Researcher: The target is adenosylmethionine decarboxylase from Alphaproteobacteria: MPPAQPQPLPAPGPAGVQLVIELRGGEGLDDAARIEQAFRDCVAACGARLLHLHTHRFSPQGVTGVAVLAESHITVHTWPEHGYAAFDIFMCGAADPWRAVPVLRRAFATEDVAVTELRRGPA

The starting nanobody, numbered sequentially along its chain, is: QLQLVESGGGLVQAGGSMRLSCAASGFVNIPSSGWHRQAPGKQRELVAKIIDDFTFYDDSVKGRFTISRDNTKNTVYLQMNSLKVEDTAVYYCAAHTLYDGEMEEYWGQGTQVTVSS

Predicted starting complex, target first:
């Protein structure tokens, strides 16, 4: 028998969750080792698995970096002169990229973290 | 059996208030919870998130909506004030938790909120 009341919508299909993160007022944004440790801490907090991590330091300052994960990736580009970093965290499966947000706030000593969530995938 | 059940939805006039609840059963700890909504013909969108002591709100609801958590009841709330017609949607709660070393995502079945002009 069909139900007499509206049916709930099905859960989203298999999708990745991408967080686009604007981090402002941050410290340590020219410190590649600190950025690499922040990536490792984010991966652990999100329940993801790290496959490869690489950062590149620019002259006179700034770091770009990528962490390749079994679940997709994390990227960053920093502008230490503005206290600003652009992070992108894309994770599929059950990994929870939102767990990275408190990690980044602590790692770079700032509460000024703006997040945009995108749900992405073939369906 | 792990379940999330939303409640508190219904019909309300614009300018009014409503409180949604998301009761979790079978969970020991829910460190990450959120509310999403889906209006007819639109994609599901994040409304509010609570992770440990950090809260996040979509720009369209900042200052009007408040997410909170009562760990003694394993319940997450969404207090919605100054409601607008564009807030009309099915509201879903979602949670992430570790179970046996694996991160798992859970969704409720949704509760309808209708804001009349």
């Amino acid at each position: 028998m069909p139900p007499a009341q509206p049916q709930p919508l099905p859960a989203p299909g298999p999708a990745g969750v991408q967080l686009v993160i604007e981090l402002r007022g941050g410290e340590g944004l020219d410190d590649a080792a600190r950025i690499e440790q922040a990536f490792r801490d984010c991966v652990a907090a999100c329940g993801a698995r790290l496959l490869h991590l690489h950062t590149h330091r620019f002259s006179p300052q700034g770091v770009t970096g990528v962490a390749v994960l079994a679940e997709s990736h994390i990227t960053v580009h920093t502008w230490p002169e503005h206290g600003y970093a652009a992070f992108d965290i894309f994770m599929c499966g059950a990994a929870d990229p939102w767990r990275a947000v408190p990690v980044l706030r602590r790692a770079f000593a700032t509460e000024d973290v703006a997040v945009t969530e995108l749900r992405r995938g073939p369906a | 059996q792990l379940q999330l059940v939303e409640s508190g939805g219904g019909l309300v006039q614009a300018g009014g208030s409503m409180r949604l609840s998301c009761a979790a059963s079978g969970f020991v700890n829910i460190p990450s919870s959120g509310w999403h909504r889906q209006a007819p013909g639109k994609q599901r969108e994040l409304v509010a998130k609570i992770i440990d002591d950090f809260t996040f709100y979509d720009d369209s609801v900042k200052g009007r909506f408040t997410i909170s958590r009562d760990n003694t009841k394993n319940t997450v709330y969404l207090q919605m004030n100054s409601l607008k017609v564009e807030d009309t949607a099915v509201y879903y709660c979602a949670a992430h938790t570790l179970y046996d070393g694996e991160m798992e995502e859970y969704w409720g079945q949704g509760t309808q909120v209708t804001v009349s002009s």

All structures and outcomes here are computed predictions, not experimental measurements.

The first step is F56->L in the binder's CDR2, where phenylalanine rests against target W98 and V115. Tell me if it compromises binding.

Modeller: Yes, predicted binding is compromised, and the starting design remains the current lead. The variant has no reliable pose, but leucine may be too small to cover that hydrophobic patch.

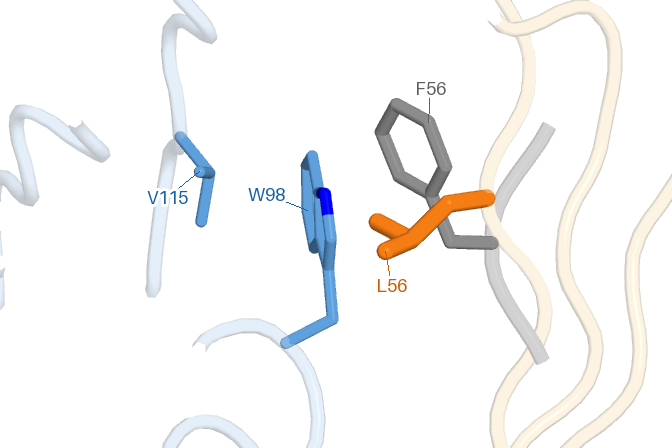
F56->L beside target W98 and V115, with the old side chain gray, the new one orange and target residues blue. Dashes in these pictures mark polar contacts in a single prediction; only those that persist from model to model count as bonds in the text.

Researcher: In CDR1, S32 hydrogen-bonds to target D96. Any binding penalty from S32->M?

Modeller: Yes, a predicted penalty, so serine stays. The binder cannot be placed with confidence. Methionine is bulkier and lacks the hydroxyl, so it probably forfeits that bond.

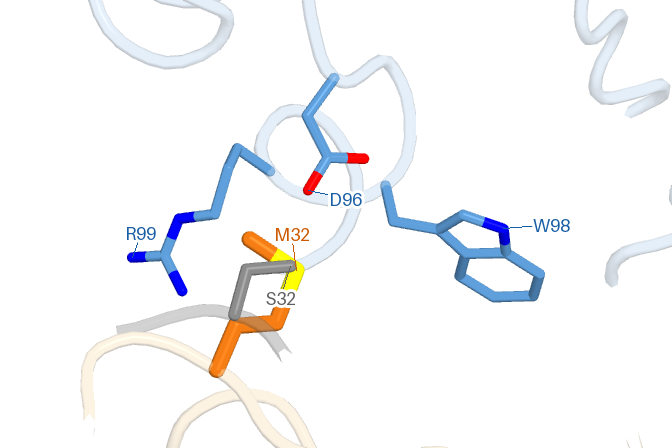
S32->M with target D96, W98 and R99.

Researcher: I51 in CDR2 contacts target W98, R99 and P102, while E104 in CDR3 grazes target A94. Weaker or stronger: the binder with I51->V + E104->D?

Modeller: Much stronger in the prediction, and this becomes the current lead. Both new residues keep their predecessors' contacts. Elsewhere, the backbone of binder P31 gains a hydrogen bond to target R99, binder D52 meets target P102, and binder D53 forms a salt bridge with target R105. The smaller valine may let the loops settle closer, but neither replacement can be credited alone.

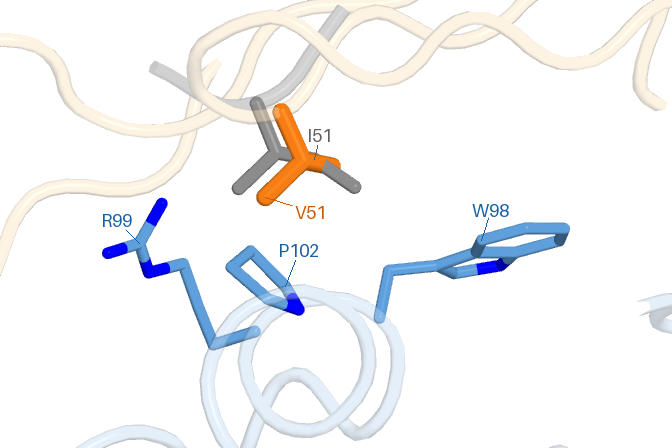
I51->V with target W98, R99 and P102.

Researcher: Take S32->E + V51->M, changing the serine bonded to target D96 and the valine against target W98, R99 and P102. Tell me if that compromises binding.

Modeller: Yes, modelled binding is severely compromised, and the pair is dropped. M51 touches the same residues, while E32 pairs with target R99 but lies near the negative charge of D96. The pose shifts, adding a salt bridge from binder E105 to target R119 and losing binder P31's backbone bond, among other changes. Charge repulsion and added bulk could both contribute.

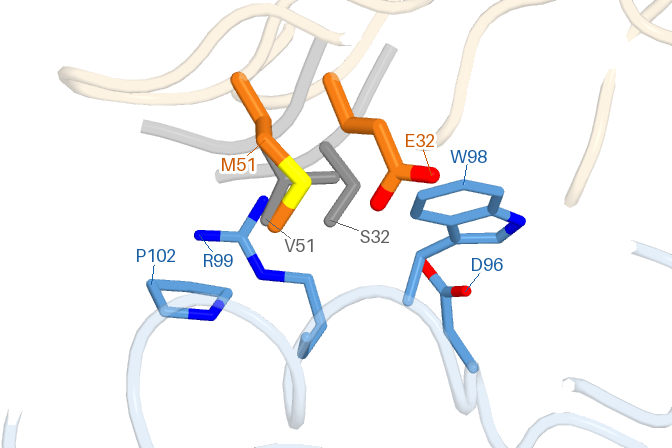
S32->E + V51->M with target D96, W98, R99 and P102.

Researcher: D53 in CDR2 has that salt bridge to target R105. Any binding penalty from D53->A?

Modeller: Yes, a computed penalty, so aspartate is kept. Alanine makes no stable contact. The binder shifts, bringing its W107 onto target P12 but losing contacts with target W98, R99 and P102. The bridge probably helps hold this lead in position.

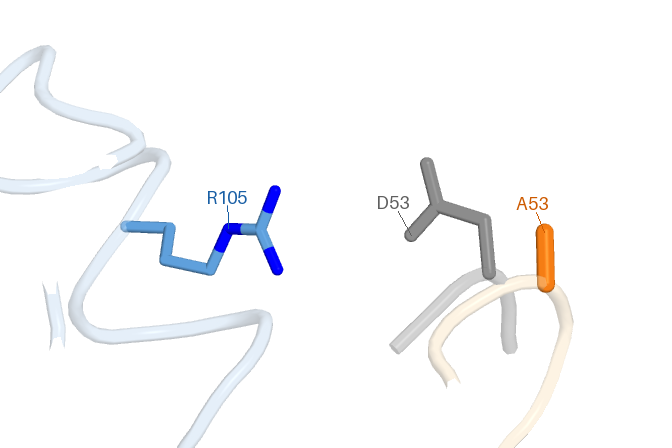
D53->A with target R105.

Researcher: In the current lead, K49 of CDR2 forms a salt bridge with target D96 and lies against W98. Weaker or stronger with K49->Y?

Modeller: Weaker, by prediction, and lysine stays. Tyrosine still touches target W98 and hydrogen-bonds to D96, but a neutral hydroxyl is probably a poorer partner for that carboxylate than a charged amine.

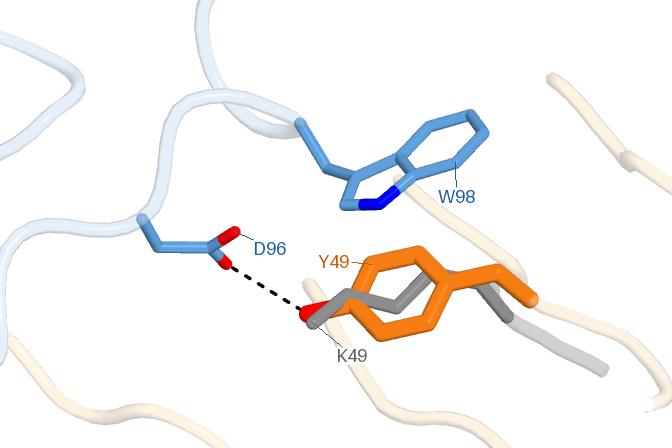
K49->Y with target D96 and W98.

Researcher: Tell me if K49->F, at the same lysine beside target D96 and W98, compromises binding.

Modeller: Yes, predicted binding suffers badly, and the lead is unchanged. No dependable pose emerges. Phenylalanine lacks even tyrosine's hydroxyl, which may leave target D96 facing a ring with no polar group to offer it.

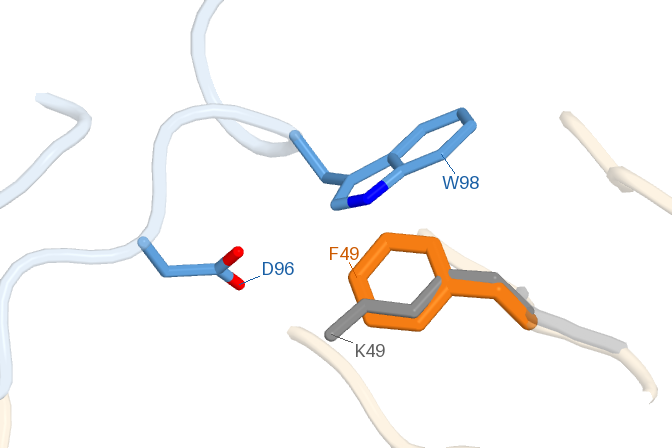
K49->F laid onto the earlier design's pose, with target D96 and W98.

Researcher: F54 in CDR2 now sits against target W98 and V101. Any binding penalty from F54->L?

Modeller: None; it's a predicted bonus, and this becomes the current lead. Leucine lies against target P102 and R105 instead. As the pose shifts, binder F56 gains contact with target V101 and V115, and framework H36 hydrogen-bonds to target E117. Some contacts go, including binder D53's bridge to target R105, so that bridge is dispensable in this pose. The smaller side chain may give F56 room to seat more fully.

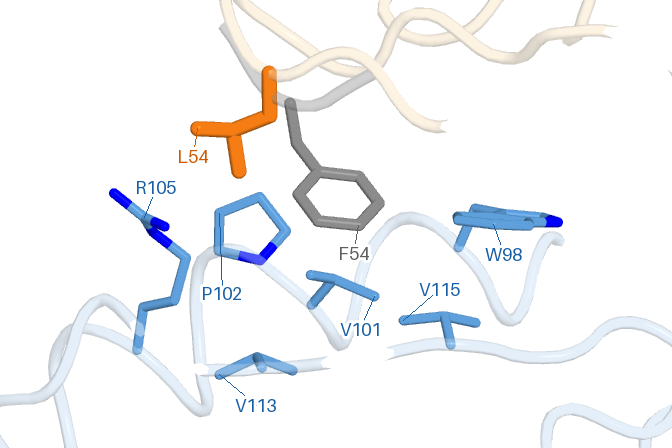
F54->L with target W98, V101, P102, R105 and V115.

Researcher: P31 in CDR1 leans on target R99 and hydrogen-bonds to it through the backbone. Weaker or stronger: the binder with P31->A?

Modeller: Neither; predicted binding is about the same, so the lead keeps proline. Alanine retains the backbone bond but not the packing. The binder gains contacts with target A94, A95 and D96 and loses others at E117 and R119, changes that may roughly cancel.

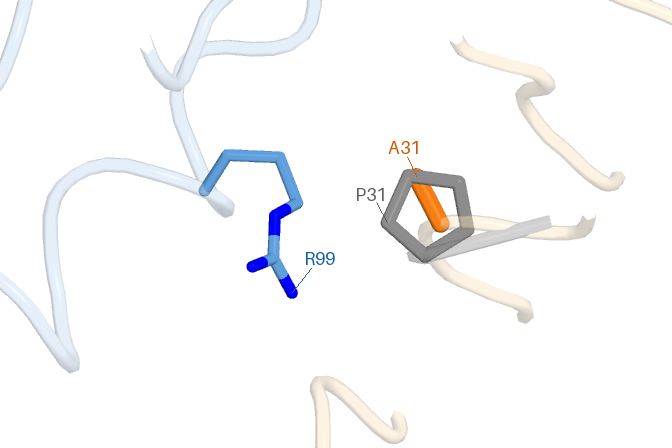
P31->A with target R99.

Researcher: In this lead, binder K49 touches target W98 without the bridge to D96. Tell me if K49->N compromises binding.

Modeller: Yes, heavily, according to the prediction, so lysine stays. The placement is uncertain, but asparagine is probably too short to lie along the tryptophan, and it removes a positive charge near target D96.

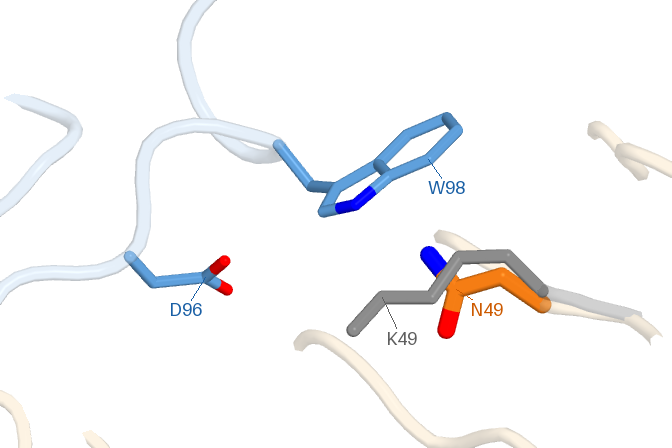
K49->N laid onto the earlier design's pose, with target D96 and W98.

Researcher: Binder F56 now covers target W98, V101 and V115. Any binding penalty from F56->L in this setting?

Modeller: Yes, a large predicted penalty, and phenylalanine is retained. Leucine reaches only W98, losing both valines. The binder moves, regaining the bridge from its K49 to target D96 but giving up contacts with target E117 and a salt bridge to R119. The broad ring seems necessary to span this patch.

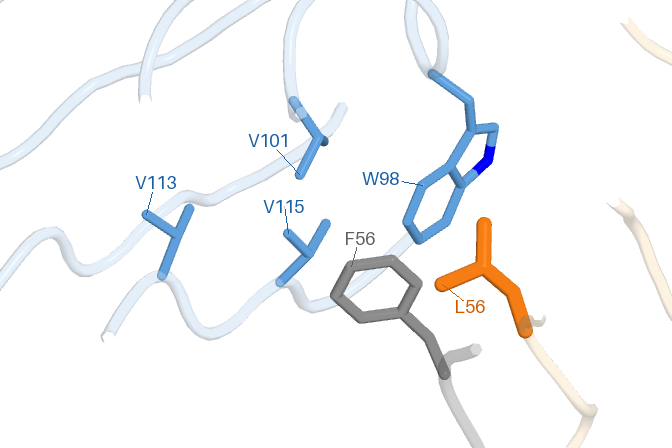
F56->L with target W98, V101, V113 and V115.

Researcher: Binder S32 still hydrogen-bonds to target D96. Weaker or stronger with S32->E alone?

Modeller: Far weaker as modelled, so serine remains. There is no trustworthy pose to inspect, but glutamate is unfavorable here without any change at position 51. A longer, negative side chain probably fits poorly next to the target's aspartate.

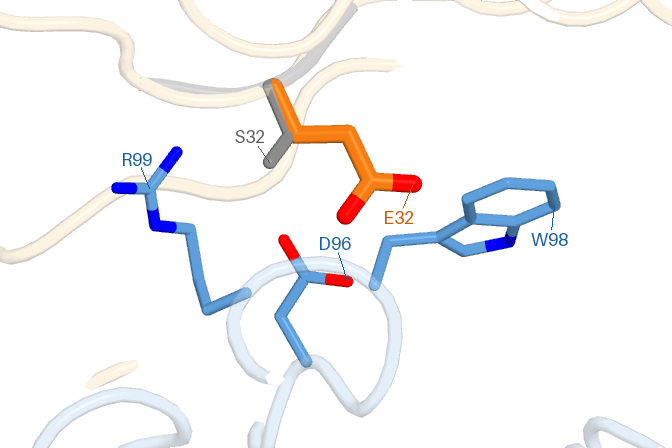
S32->E laid onto the earlier design's pose, with target D96, W98 and R99.

Researcher: F56->N + H96->F changes the ring over target W98, V101 and V115, and the CDR3 histidine touching target D96. Tell me if it compromises binding.

Modeller: Yes, computed binding falls sharply, and neither replacement is kept. No convincing pose is found. Asparagine would offer a polar group to a hydrophobic patch, and phenylalanine a nonpolar ring to an acid, but their effects cannot be separated.

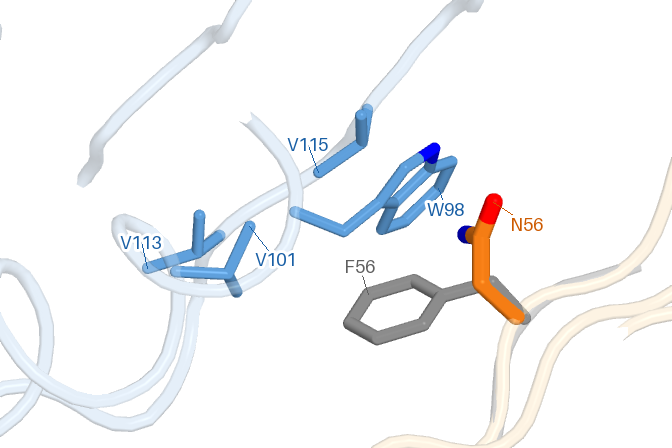
F56->N laid onto the earlier design's pose, with target W98, V101, V113 and V115.

Researcher: Binder K49 rests on target W98, and binder H96 on target D96. Any binding penalty from K49->R + H96->Y?

Modeller: Yes, a steep one is predicted, and the lead holds. The complex is too uncertain to read contacts from. Keeping a positive charge and a ring is not enough, perhaps because one or both larger side chains crowd the site.

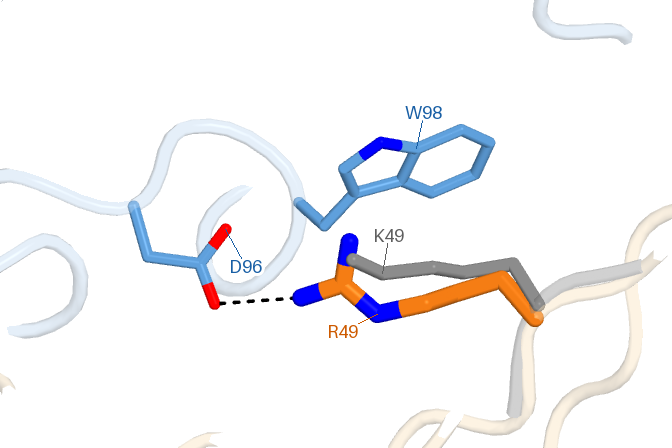
K49->R with target D96 and W98.

Researcher: In CDR2, D52 forms a salt bridge with target R99, and L54 touches target P102 and R105. Weaker or stronger: the binder with D52->T + L54->T?

Modeller: Much weaker in the prediction, so both are set aside. Without a reliable pose, the likely explanation is the loss of the charge facing R99, of leucine's hydrophobic reach, or of both.

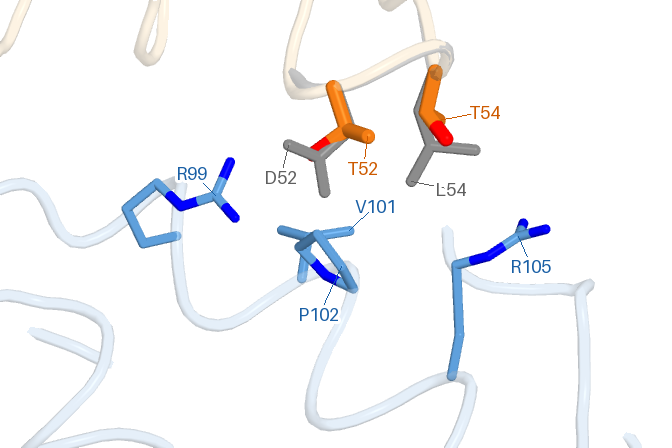
D52->T + L54->T laid onto the earlier design's pose, with target R99, V101, P102 and R105.

Researcher: L54->E + F56->V changes the leucine on target P102 and R105 and the ring on target W98, V101 and V115. Tell me if it compromises binding.

Modeller: Yes, expected binding drops greatly, and the lead stays. The pose is unresolved. Glutamate could in principle pair with R105, but together these replacements probably remove too much hydrophobic surface.

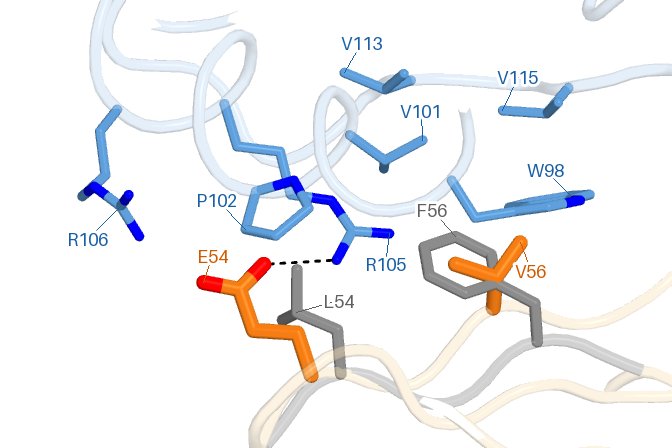
L54->E + F56->V with target W98, V101, P102, R105 and V115.

Researcher: Binder P31 touches target R99 and bonds to it through the backbone. Any binding penalty from P31->Q?

Modeller: None; the prediction shows a bonus, and this becomes the current lead. Glutamine keeps both the backbone bond and the packing against R99, so the contacts do not explain the gain.

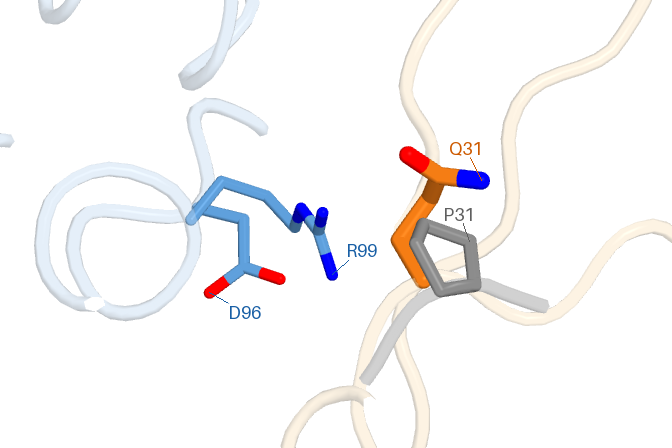
P31->Q with target D96 and R99.

Researcher: Which design is best overall?

Modeller: The one carrying P31->Q + I51->V + F54->L + E104->D, predicted to bind far better than the start, with a confidently modelled interface: QLQLVESGGGLVQAGGSMRLSCAASGFVNIQSSGWHRQAPGKQRELVAKIVDDLTFYDDSVKGRFTISRDNTKNTVYLQMNSLKVEDTAVYYCAAHTLYDGEMDEYWGQGTQVTVSS

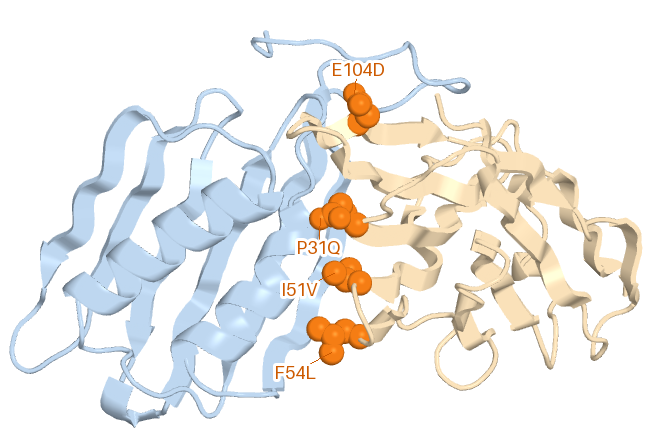
The whole final complex, with the target pale blue, the binder pale orange and side chains that differ from the start as orange spheres.

Researcher: What does this target want from a binder?

Modeller: The predictions favor a closely fitted hydrophobic surface in CDR2. That means phenylalanine at binder position 56 over target W98, V101 and V115, and leucine at 54 against target P102 and R105. A compact valine at 51 fits beside target W98, R99 and P102, though its benefit appears only together with E104->D.

Around that core, they favor a small hydrogen-bonding serine at binder position 32 for target D96, and lysine at 49 along target W98. Aspartate at 52, paired with target R99, and histidine at 96, against target D96, also seem worth keeping, though both change only in double replacements. Position 31 is more tolerant, bonding to target R99 through its backbone, with glutamine preferred. The binder's framework extends the interface, with H36 and L46 meeting target E117.

The predictions disfavor long or acidic side chains at 32, aromatic or short neutral ones at 49, and smaller ones at 56. On the evidence of paired replacements only, they also argue against polar residues at 54.